Designing a minibinder against phage protein D from Geobacter

Our target is phage protein D from Geobacter, possibly a single domain of it: MADETISLDYYAPRFRVEIDGETIPQDGIVSVEVDETLDAPAMVSLAFNETLDPRSQTFTWLDNPKLVPGAEVKVFLGYTGRAVPAPKPLFEGRLHTLTPAFQNSGVPSLMVQGYDHSHCLQKVKSHFSRTNARASDAASEIARLNGLDASGVEATATVHPSIRQGEDEVDLEFLRRLARDLGFEVFVRGKALMFRTPTDGETELLTFQWGRTLVSFTPRLSTSAQVSEVRVRGWNPATKERIEGKATAADLKGLAGGVSGAEQAGAGGEPVVRSIEDRPVFSREEADALARAELNRLNDGFITGTGETIGMPELRPGITVAIQGIGTRFSGRYYVKGVRHSLGDSGYRTTFEVRRNALGSL

We start from this minibinder: GGQDEKNAKKAIKELKKILADDKTTTTKLQKQIDDILDKYNIDSKESSRIVARGVDKFMKENEPSSIAVHNFVYIINILK

Structure prediction before any mutation:
């Protein structure tokens, strides 16, 4: 008798919202949503039912002095308990948007939205410019200038004669441009700037089993955008000599085993080549690294998937999960690109988006 | 009958250790859950019900982490 009453007692979700360090009253909150991706600042949405005091003509939430743009916000999602240590916040950032709705028939409502601490990177132009610097030096300095710590910045080896942020290039665009050439990812966790090699292929943190813990999963395999080889045809601006680099399936990293998208693309006997032309490079090593970064980026599109599970605050972008019980081809380790945590009238659910660079090694 | 209850109590004792563990990967813990259920032959409606109630009681008494909730769901769905 594993009945619904037992399950409901352990699936009773709990949340806490802190604004500028103070827990706000939660009985007016209808829903909490946290949307995290590796492609954009994370977003939080808080939905409120409103009540108007007819004497003062003030709304409970819209006129609350703590619910203002710029206020710091933390959101904790989980389950009832006194577990120690206290869970870390699922979301950390600032409020930006208030969207009230007033209707002739019904209770007014308020949606409050915020973005994580990477949002400032979309607005600030630090005008970074340095000679004889590493890309990681640029990332660390950008972190400092934006009030972020640099603990997530992976050191890079290449010393560049010049690293220059464009005049109208915001800090996030600049960091992503540097990251693209390195095959790095860029995002913020808490107040730490992450500028690093993706952790593809690391031991999975979580395992989801179809028929057990996985509500749904829809994988997609496609070779339509896959290539077997990337070639870089560049030149050294100082010497005017041509430099060529290349990457093939042997240069892919973080593989979970099995047959990669690059291998599949080359299976017909003829190479399928992506060319990068007219790139200034100062060595063959640099040209090869650019080719490798591009090949990995294309191969990230080989297998993608979306799914849903019970609410799990540990499920976040930038980790590896295992998805099992879905056949030998698709069962295995996946890298999480995005998640949405939703808590409302129907409980706490987590939806996720994943990628995988190879077919089945089970 | 009485052997099912004895086996279920032994399984519950070992499963409590799994549900208290939030350091080991869920892959390893799920394998351990499978092994415990096989070891004590938890395969009847009666033994499954006893195990489900025992682990539920433990979860209520110990205020679970989200990892523990995940593993509890895994156990319950096996026992269905």
């Amino acid at each position: 008798m594993a009945d619904e009453t037992i399950s409901l007692d352990y699936y009773a979700p709990r949340f806490r919202v802190e604004i500028d360090g103070e827990t706000i009253p939660q009985d007016g909150i209808v829903s909490v949503e946290v949307d995290e991706t590796l492609d954009a600042p994370a977003m939080v949405s808080l939905a409120f039912n409103e009540t108007l005091d007819p004497r003062s003509q003030t709304f409970t939430w819209l006129d609350n002095p703590k619910l203002v743009p710029g206020a710091e916000v933390k959101v904790f999602l989980g389950y009832t308990g006194r577990a120690v240590p206290a869970p870390k916040p699922l979301f950390e950032g600032r409020l930006h948007t208030l969207t009230p709705a007033f209707q002739n028939s019904g209770v007014p409502s308020l949606m409050v939205q915020g973005y994580d601490h990477s949002h400032c990177l979309q607005k600030v132009k630090s005008h970074f410019s340095r000679t004889n610097a590493r890309a990681s030096d640029a990332a660390s300095e950008i972190a400092r200038l934006n009030g972020l710590d640099a603990s997530g910045v992976e050191a890079t080896a290449t010393v560049h004669p010049s690293i220059r942020q464009g005049e109208d290039e915001v800090d996030l665009e600049f960091l992503r441009r540097l990251a693209r050439d390195l095959g790095f990812e860029v995002f913020v966790r808490g107040k730490a700037l992450m500028f690093r090699t993706p952790t593809d292929g690391e031991t999975e943190l979580l395992t989801f089993q179809w028929g057990r813990t996985l509500v749904s999963f829809t994988p997609r395999l496609s070779t339509s955008a896959q290539v077997s080889e990337v070639r870089v045809r560049g030149w050294n601006p100082a010497t005017k000599e041509r430099i060529e680099g290349k990457a093939t399936a042997a240069d892919l990293k973080g593989l979970a085993g099995g047959v990669s998208g690059a291998e599949q693309a080359g299976a017909g006997g003829e190479p399928v080549v992506r060319s990068i032309e007219d790139r200034p490079v100062f060595s063959r090593e640099e040209a090869d690294a650019l080719a490798r970064a591009e090949l990995n980026r294309l191969n990230d599109g080989f297998i993608t998937g979306t799914g849903e599970t019970i609410g799990m605050p540990e499920l976040r972008p930038g980790i590896t999960v295992a998805i099992q019980g879905i056949g030998t081809r698709f069962s295995g380790r996946y890298y999480v690109k995005g998640v949405r945590h939703s808590l409302g009238d129907s409980g706490y659910r987590t939806t996720f988006e994943v990628r995988r660079n190879a077919l089945g090694s089970l | 009958g009485g052997q099912d209850e004895k086996n279920a109590k032994k399984a519950i004792k070992e499963l409590k250790k799994i549900l208290a563990d939030d350091k080991t990967t869920t892959t390893k813990l799920q394998k351990q859950i499978d092994d415990i259920l096989d070891k004590y032959n938890i395969d009847s409606k009666e033994s499954s019900r006893i195990v489900a109630r025992g682990v539920d009681k433990f979860m209520k008494e110990n205020e679970p982490s989200s990892i523990a909730v995940h593993n509890f769901v895994y156990i319950i769905n096996i026992l269905k």

Every structure and binding effect here is computed, and nothing has been measured.

1. With M59W and K60I, the binder's predicted hold on the target loosens sharply. Both positions lie in the binder's helix 3, where K60 rests against target Y10 and M59 has no lasting contact. The variant finds no reliable placement, so we cannot tell which mutation is responsible. We keep the starting design as the parent sequence.

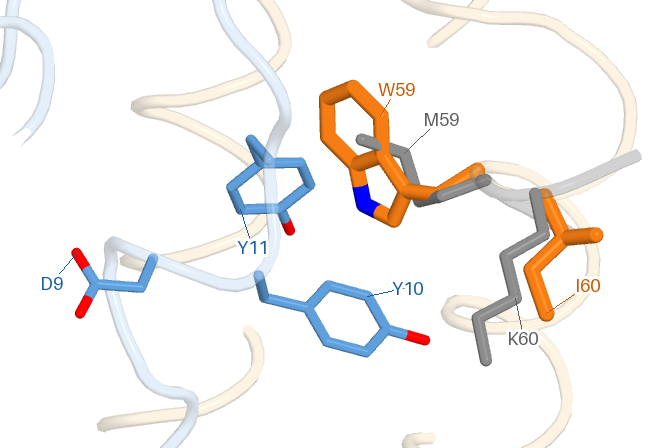
K60I and M59W near target D9, Y10 and Y11, with old side chains in gray, new ones in orange and target residues in blue. Only one of the repeated predictions is pictured each time, with dashes for its possible hydrogen bonds; the text goes by what most predictions agree on, which may be fewer bonds.

2. According to the structural model, R49K, I67Y and H70Y leave binding essentially unaffected. In helix 4, Y70 keeps the histidine's contacts, including a hydrogen bond to the backbone of target T207, while adding packing on I310 and a hydrogen bond to T213. Y67 lies against target E314, as isoleucine does, and K49 in helix 3 lets go of target M1. Gains and losses may cancel, and nothing is carried forward.

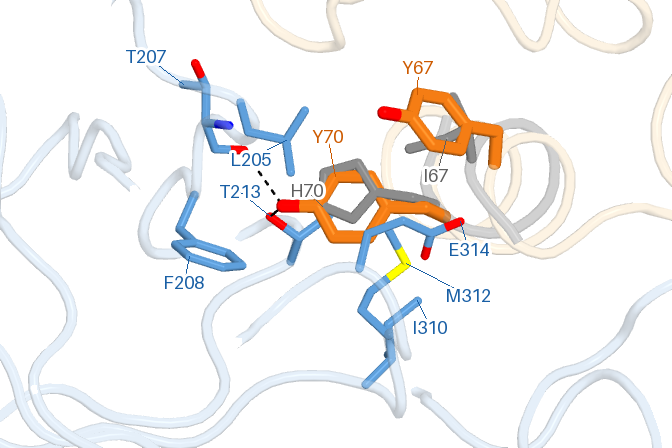
H70Y and I67Y beside target T207, F208, T213, I310, M312 and E314.

3. If Q30F, P64M and V73T are introduced, the predicted verdict is little or no change. F30, in helix 2, still leans on target T207 but cannot make glutamine's hydrogen bond. M64, in a loop, only grazes the target, and T73 in helix 4 sits more loosely than valine against target I310. The binder's T26 also comes away from target L206. The parent sequence stays.

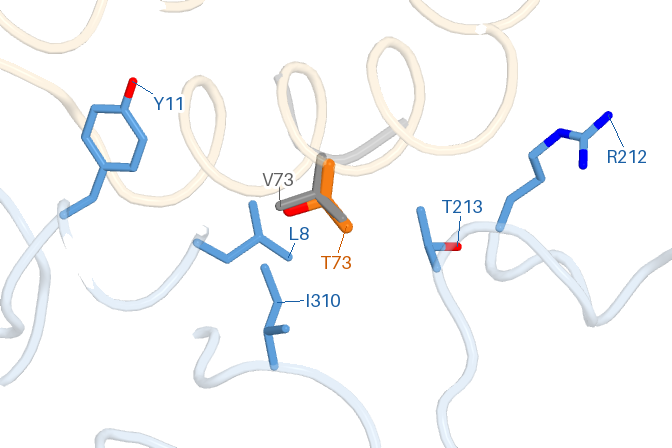
V73T among target L8, Y11, R212, T213 and I310.

4. The Q30M, V69S and F72L variant is expected to bind far less strongly. In the parent sequence, helix 4 sets V69 against target Y11 and Y79, and F72 against target I6. Shrinking both side chains plausibly removes needed hydrophobic surface, but no dependable complex emerges to check this against, and we set the variant aside.

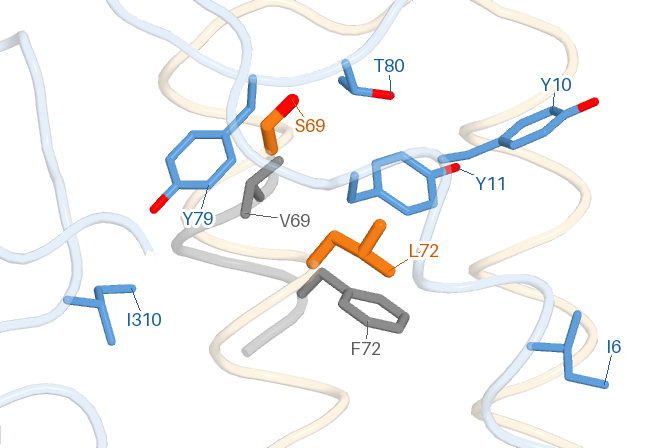
V69S and F72L with target I6, Y10, Y11 and Y79.

5. Bearing Q30M and N71L, the binder is predicted to bind more strongly. M30 stays against target T207 while giving up the hydrogen bond to its backbone, and position 71 in helix 4 has no consistent target contact before or after. The contacts do not explain the gain, though leucine generally suits a helix better than asparagine. Both mutations enter the parent sequence.

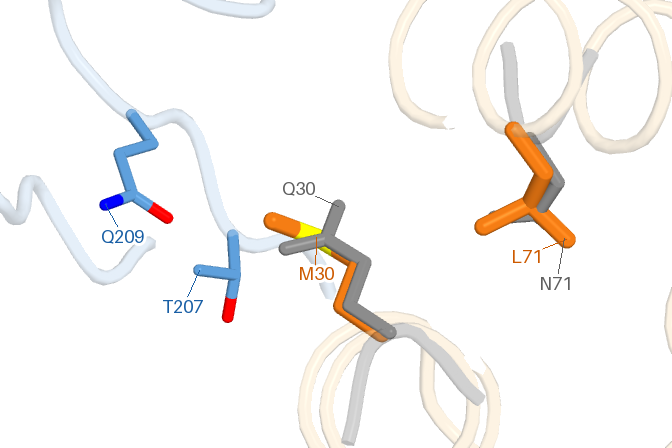
Q30M and N71L with target T207 and Q209.

6. The E63W, I67Y and V73T variant, modelled in complex with the target, is seemingly a much weaker binder. Loop residue 63 trades its salt bridge with target R82 for packing on A12 and T80. Y67 adds target L206, T73 settles on target T213, and T26 gains a backbone hydrogen bond with target L205. These new contacts may not repay the lost charge pair in this setting, but no mutation is tested alone. The parent sequence stands.

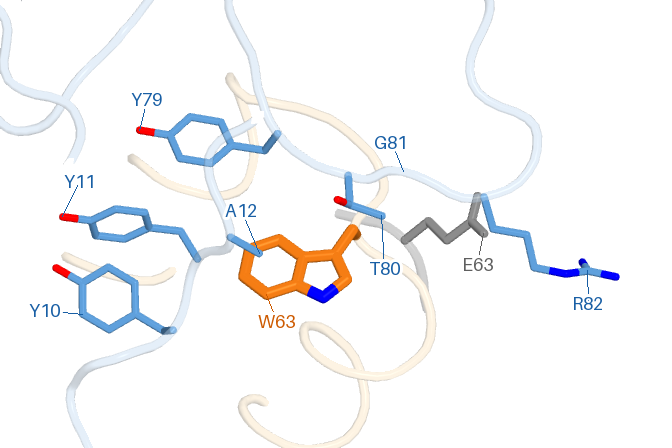
E63W near target A12, T80, G81 and R82.

7. With T25I, K57Y and S66R, the computed hold on the target loosens greatly, and we keep none of them. T25 in a loop and K57 in helix 3 only skim the target. S66 in helix 4, however, nestles against target Y79 and P313 and hydrogen bonds to E314. Arginine may be too large there despite its complementary charge, although the variant gives no trustworthy structure to confirm it.

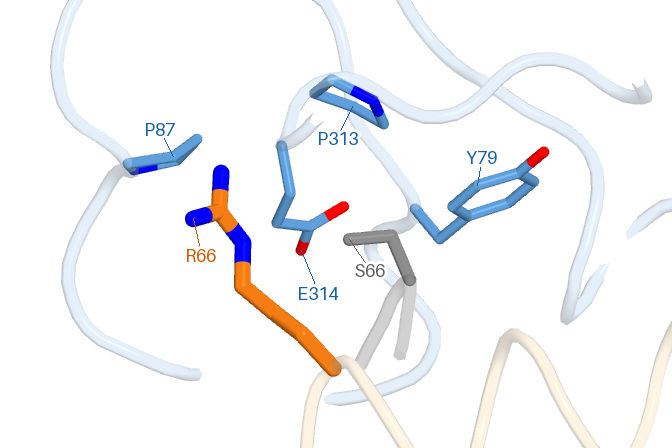
S66R beside target Y79, P313 and E314.

8. According to the structural model, K57R, E63V and Y74F decrease binding. V63 lies along target T80, G81 and R82 without the salt bridge, R57 loses a faint contact with target Y10, and V69 separates from target Y11. In helix 4, F74 retains tyrosine's packing on target R212 and T213. The losses may simply go uncompensated, and the parent sequence is unchanged.

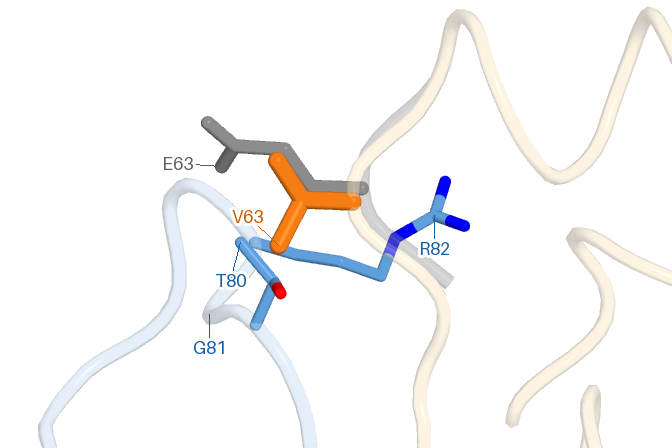
E63V with target T80, G81 and R82.

9. If T26K, E61H and K80I are introduced, the predicted verdict is severe impairment, with no well-defined complex. In the parent sequence, loop residue T26 touches target L206 and hydrogen bonds to the T207 backbone, whereas E61 in helix 3 and the terminal K80 merely brush the target. Disturbing T26 is a reasonable suspicion, though unproven. We drop all three.

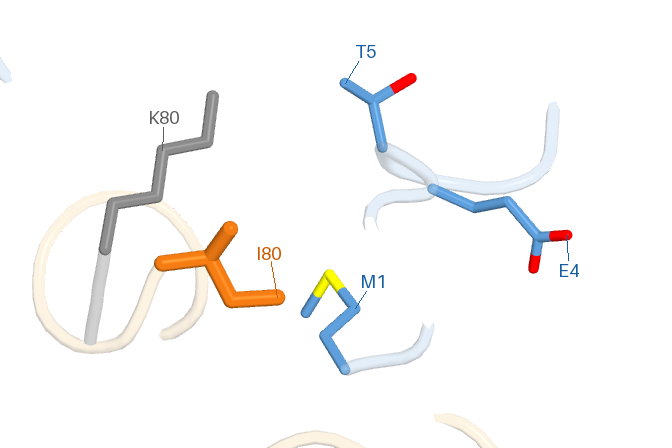
K80I, laid onto the earlier design's pose, near target M1, E4 and T5.

10. The S66T, F72P and I76S variant is expected to bind much less strongly. All three sit in helix 4, where S66 meets target Y79, P313 and E314, F72 now meets Y11, and I76 meets I6. Proline could disrupt the helix, serine sheds hydrophobic surface, and threonine might crowd position 66. The variant has no convincing bound arrangement and is not kept.

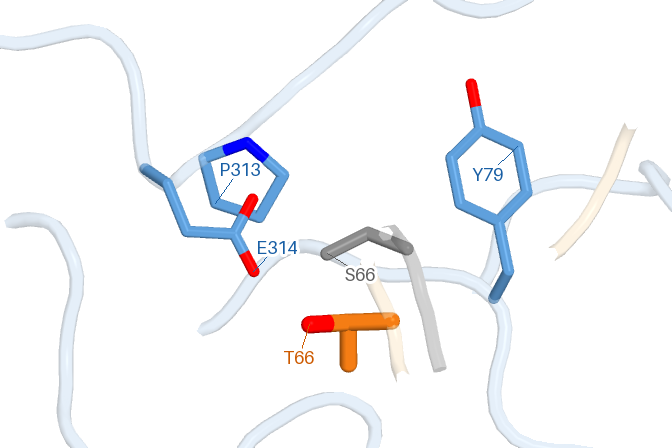
S66T, laid onto the earlier design's pose, with target Y79, P313 and E314.

11. Bearing T24G, E63W and I67Y, the binder is predicted to bind more strongly. W63 gives up the salt bridge to lie on target T80 and G81, and Y67 spans target L206 and E314. G24 hardly reaches the target, but its loop neighbour T25 now packs against L206 and pairs with the backbone of target L205 and T207, while T26 loses its hydrogen bond. Glycine may free the loop to align with the target's strand. Since E63W and I67Y also appear in variant 6, their company seems to matter. All three join the parent sequence.

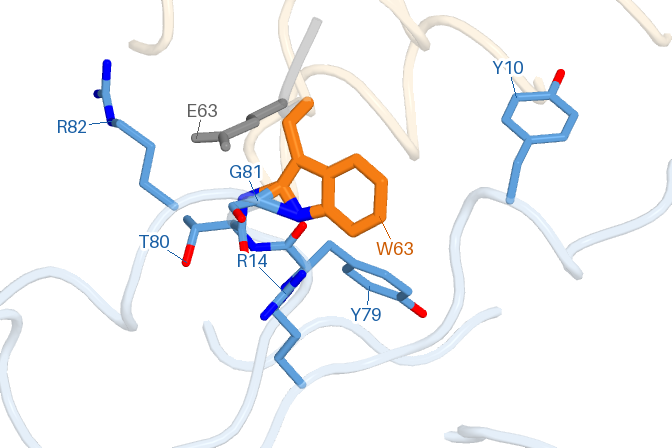
E63W near target Y79, T80, G81 and R82.

12. The Q3E, L29Q and V73T variant, modelled with the target, is seemingly a stronger binder. Positions 3 and 29, in helices 1 and 2, make no regular target contact. T73 fits against target L8, Y10, T213 and I310, where valine makes only glancing contacts, and N77 gains hydrogen bonds to target Y10 and the S7 backbone. Closer engagement of the target's N-terminal loop may explain the gain, though variants 3 and 6 show that V73T does not guarantee one. We carry all three forward.

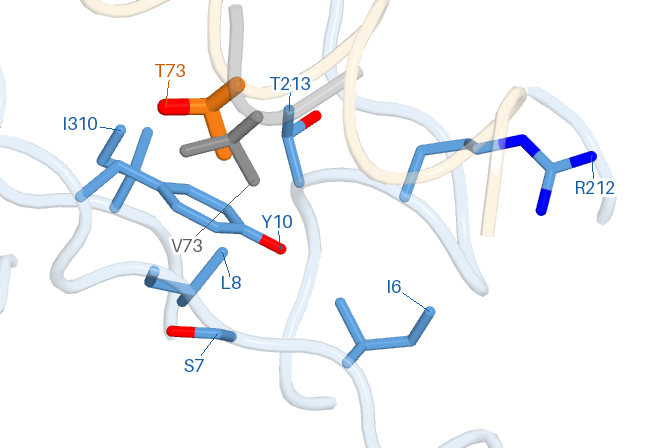
V73T among target S7, L8, Y10, T213 and I310.

13. With G24D, T25I and T73M, the predicted hold loosens drastically, leaving no credible placement. G24D restricts the loop's flexibility, and T25I removes a hydroxyl that bonds to the backbone of target T207. Methionine may also overfill the space T73 occupies between target L8, Y10, T213 and I310. Any of these could contribute, and we retain the parent sequence.

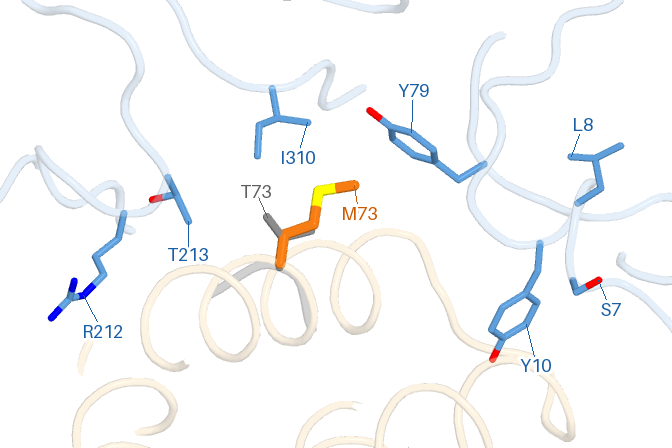
T73M among target L8, Y10, T213 and I310.

14. According to the structural model, P64R, N77D and K80R greatly decrease binding. R64 loses proline's packing on target Y11. In helix 4, D77 still touches target R212 but forfeits the hydrogen bonds to Y10 and the S7 and R212 backbones, perhaps because aspartate lacks asparagine's donor group. R80 exchanges hydrogen bonds with target T5 and Y10 for contact with M1. New packing by the binder's D56, K60 and F72 apparently cannot compensate, and the parent sequence remains.

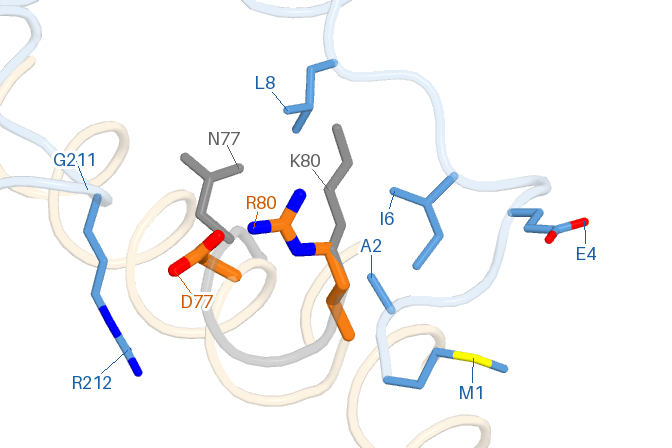
N77D and K80R near target M1, I6, L8 and R212.

15. If P64M, H70W and T73M are introduced, the predicted verdict is major impairment. In the parent sequence, P64 rests on target Y11, while H70 and T73 share the surface around target T213 and I310. Enlarging both helix residues together may crowd that patch, though no reliable complex is available to show it. The variant is discarded.

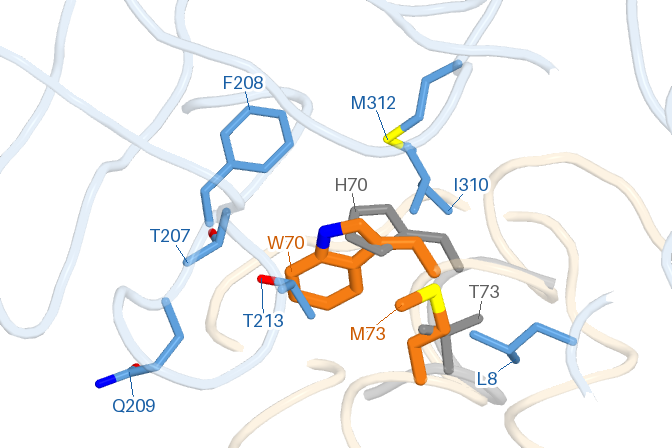
H70W and T73M with target L8, T207, F208, T213, I310 and M312.

The best design overall is variant 12, which carries Q3E, T24G, L29Q, Q30M, E63W, I67Y, N71L and V73T. It is predicted to bind far better than the starting design, and its interface is modelled with confidence.

Its sequence is: GGEDEKNAKKAIKELKKILADDKGTTTKQMKQIDDILDKYNIDSKESSRIVARGVDKFMKENWPSSYAVHLFTYIINILK

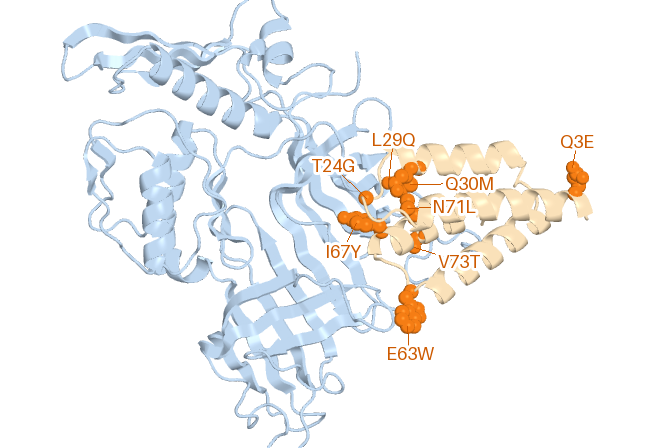
The whole final complex, with the target in pale blue, the binder in pale orange and side chains that differ from the start as orange spheres.

So what does this target want? The predictions favor an interface carried by the binder's helix 4. That means a small polar S66 beside target Y79, P313 and E314, an aromatic Y67 over L206 and M312, and hydrophobic V69, F72 and I76 against target Y10, Y11 and Y79. Position 70 suits a ring that can hydrogen bond to target T207, with tyrosine apparently tolerated in place of histidine. Position 73 suits a compact side chain, Y74 and I78 cover target R212, and N77 and K80 offer hydrogen bond donors to the target's N-terminal loop.

They also favor a second anchor along target E204 to T207, with a flexible G24, backbone pairing at T25, hydroxyls at T25 and T27, and packing from M30. The salt bridge from position 63 appears dispensable in some combinations.

The predictions discourage bulk at 66 or 73, proline within helix 4, serine in place of its hydrophobic contacts, aspartate at 77, and replacing T25 or T26. Because every variant combines mutations, each of these preferences remains an inference.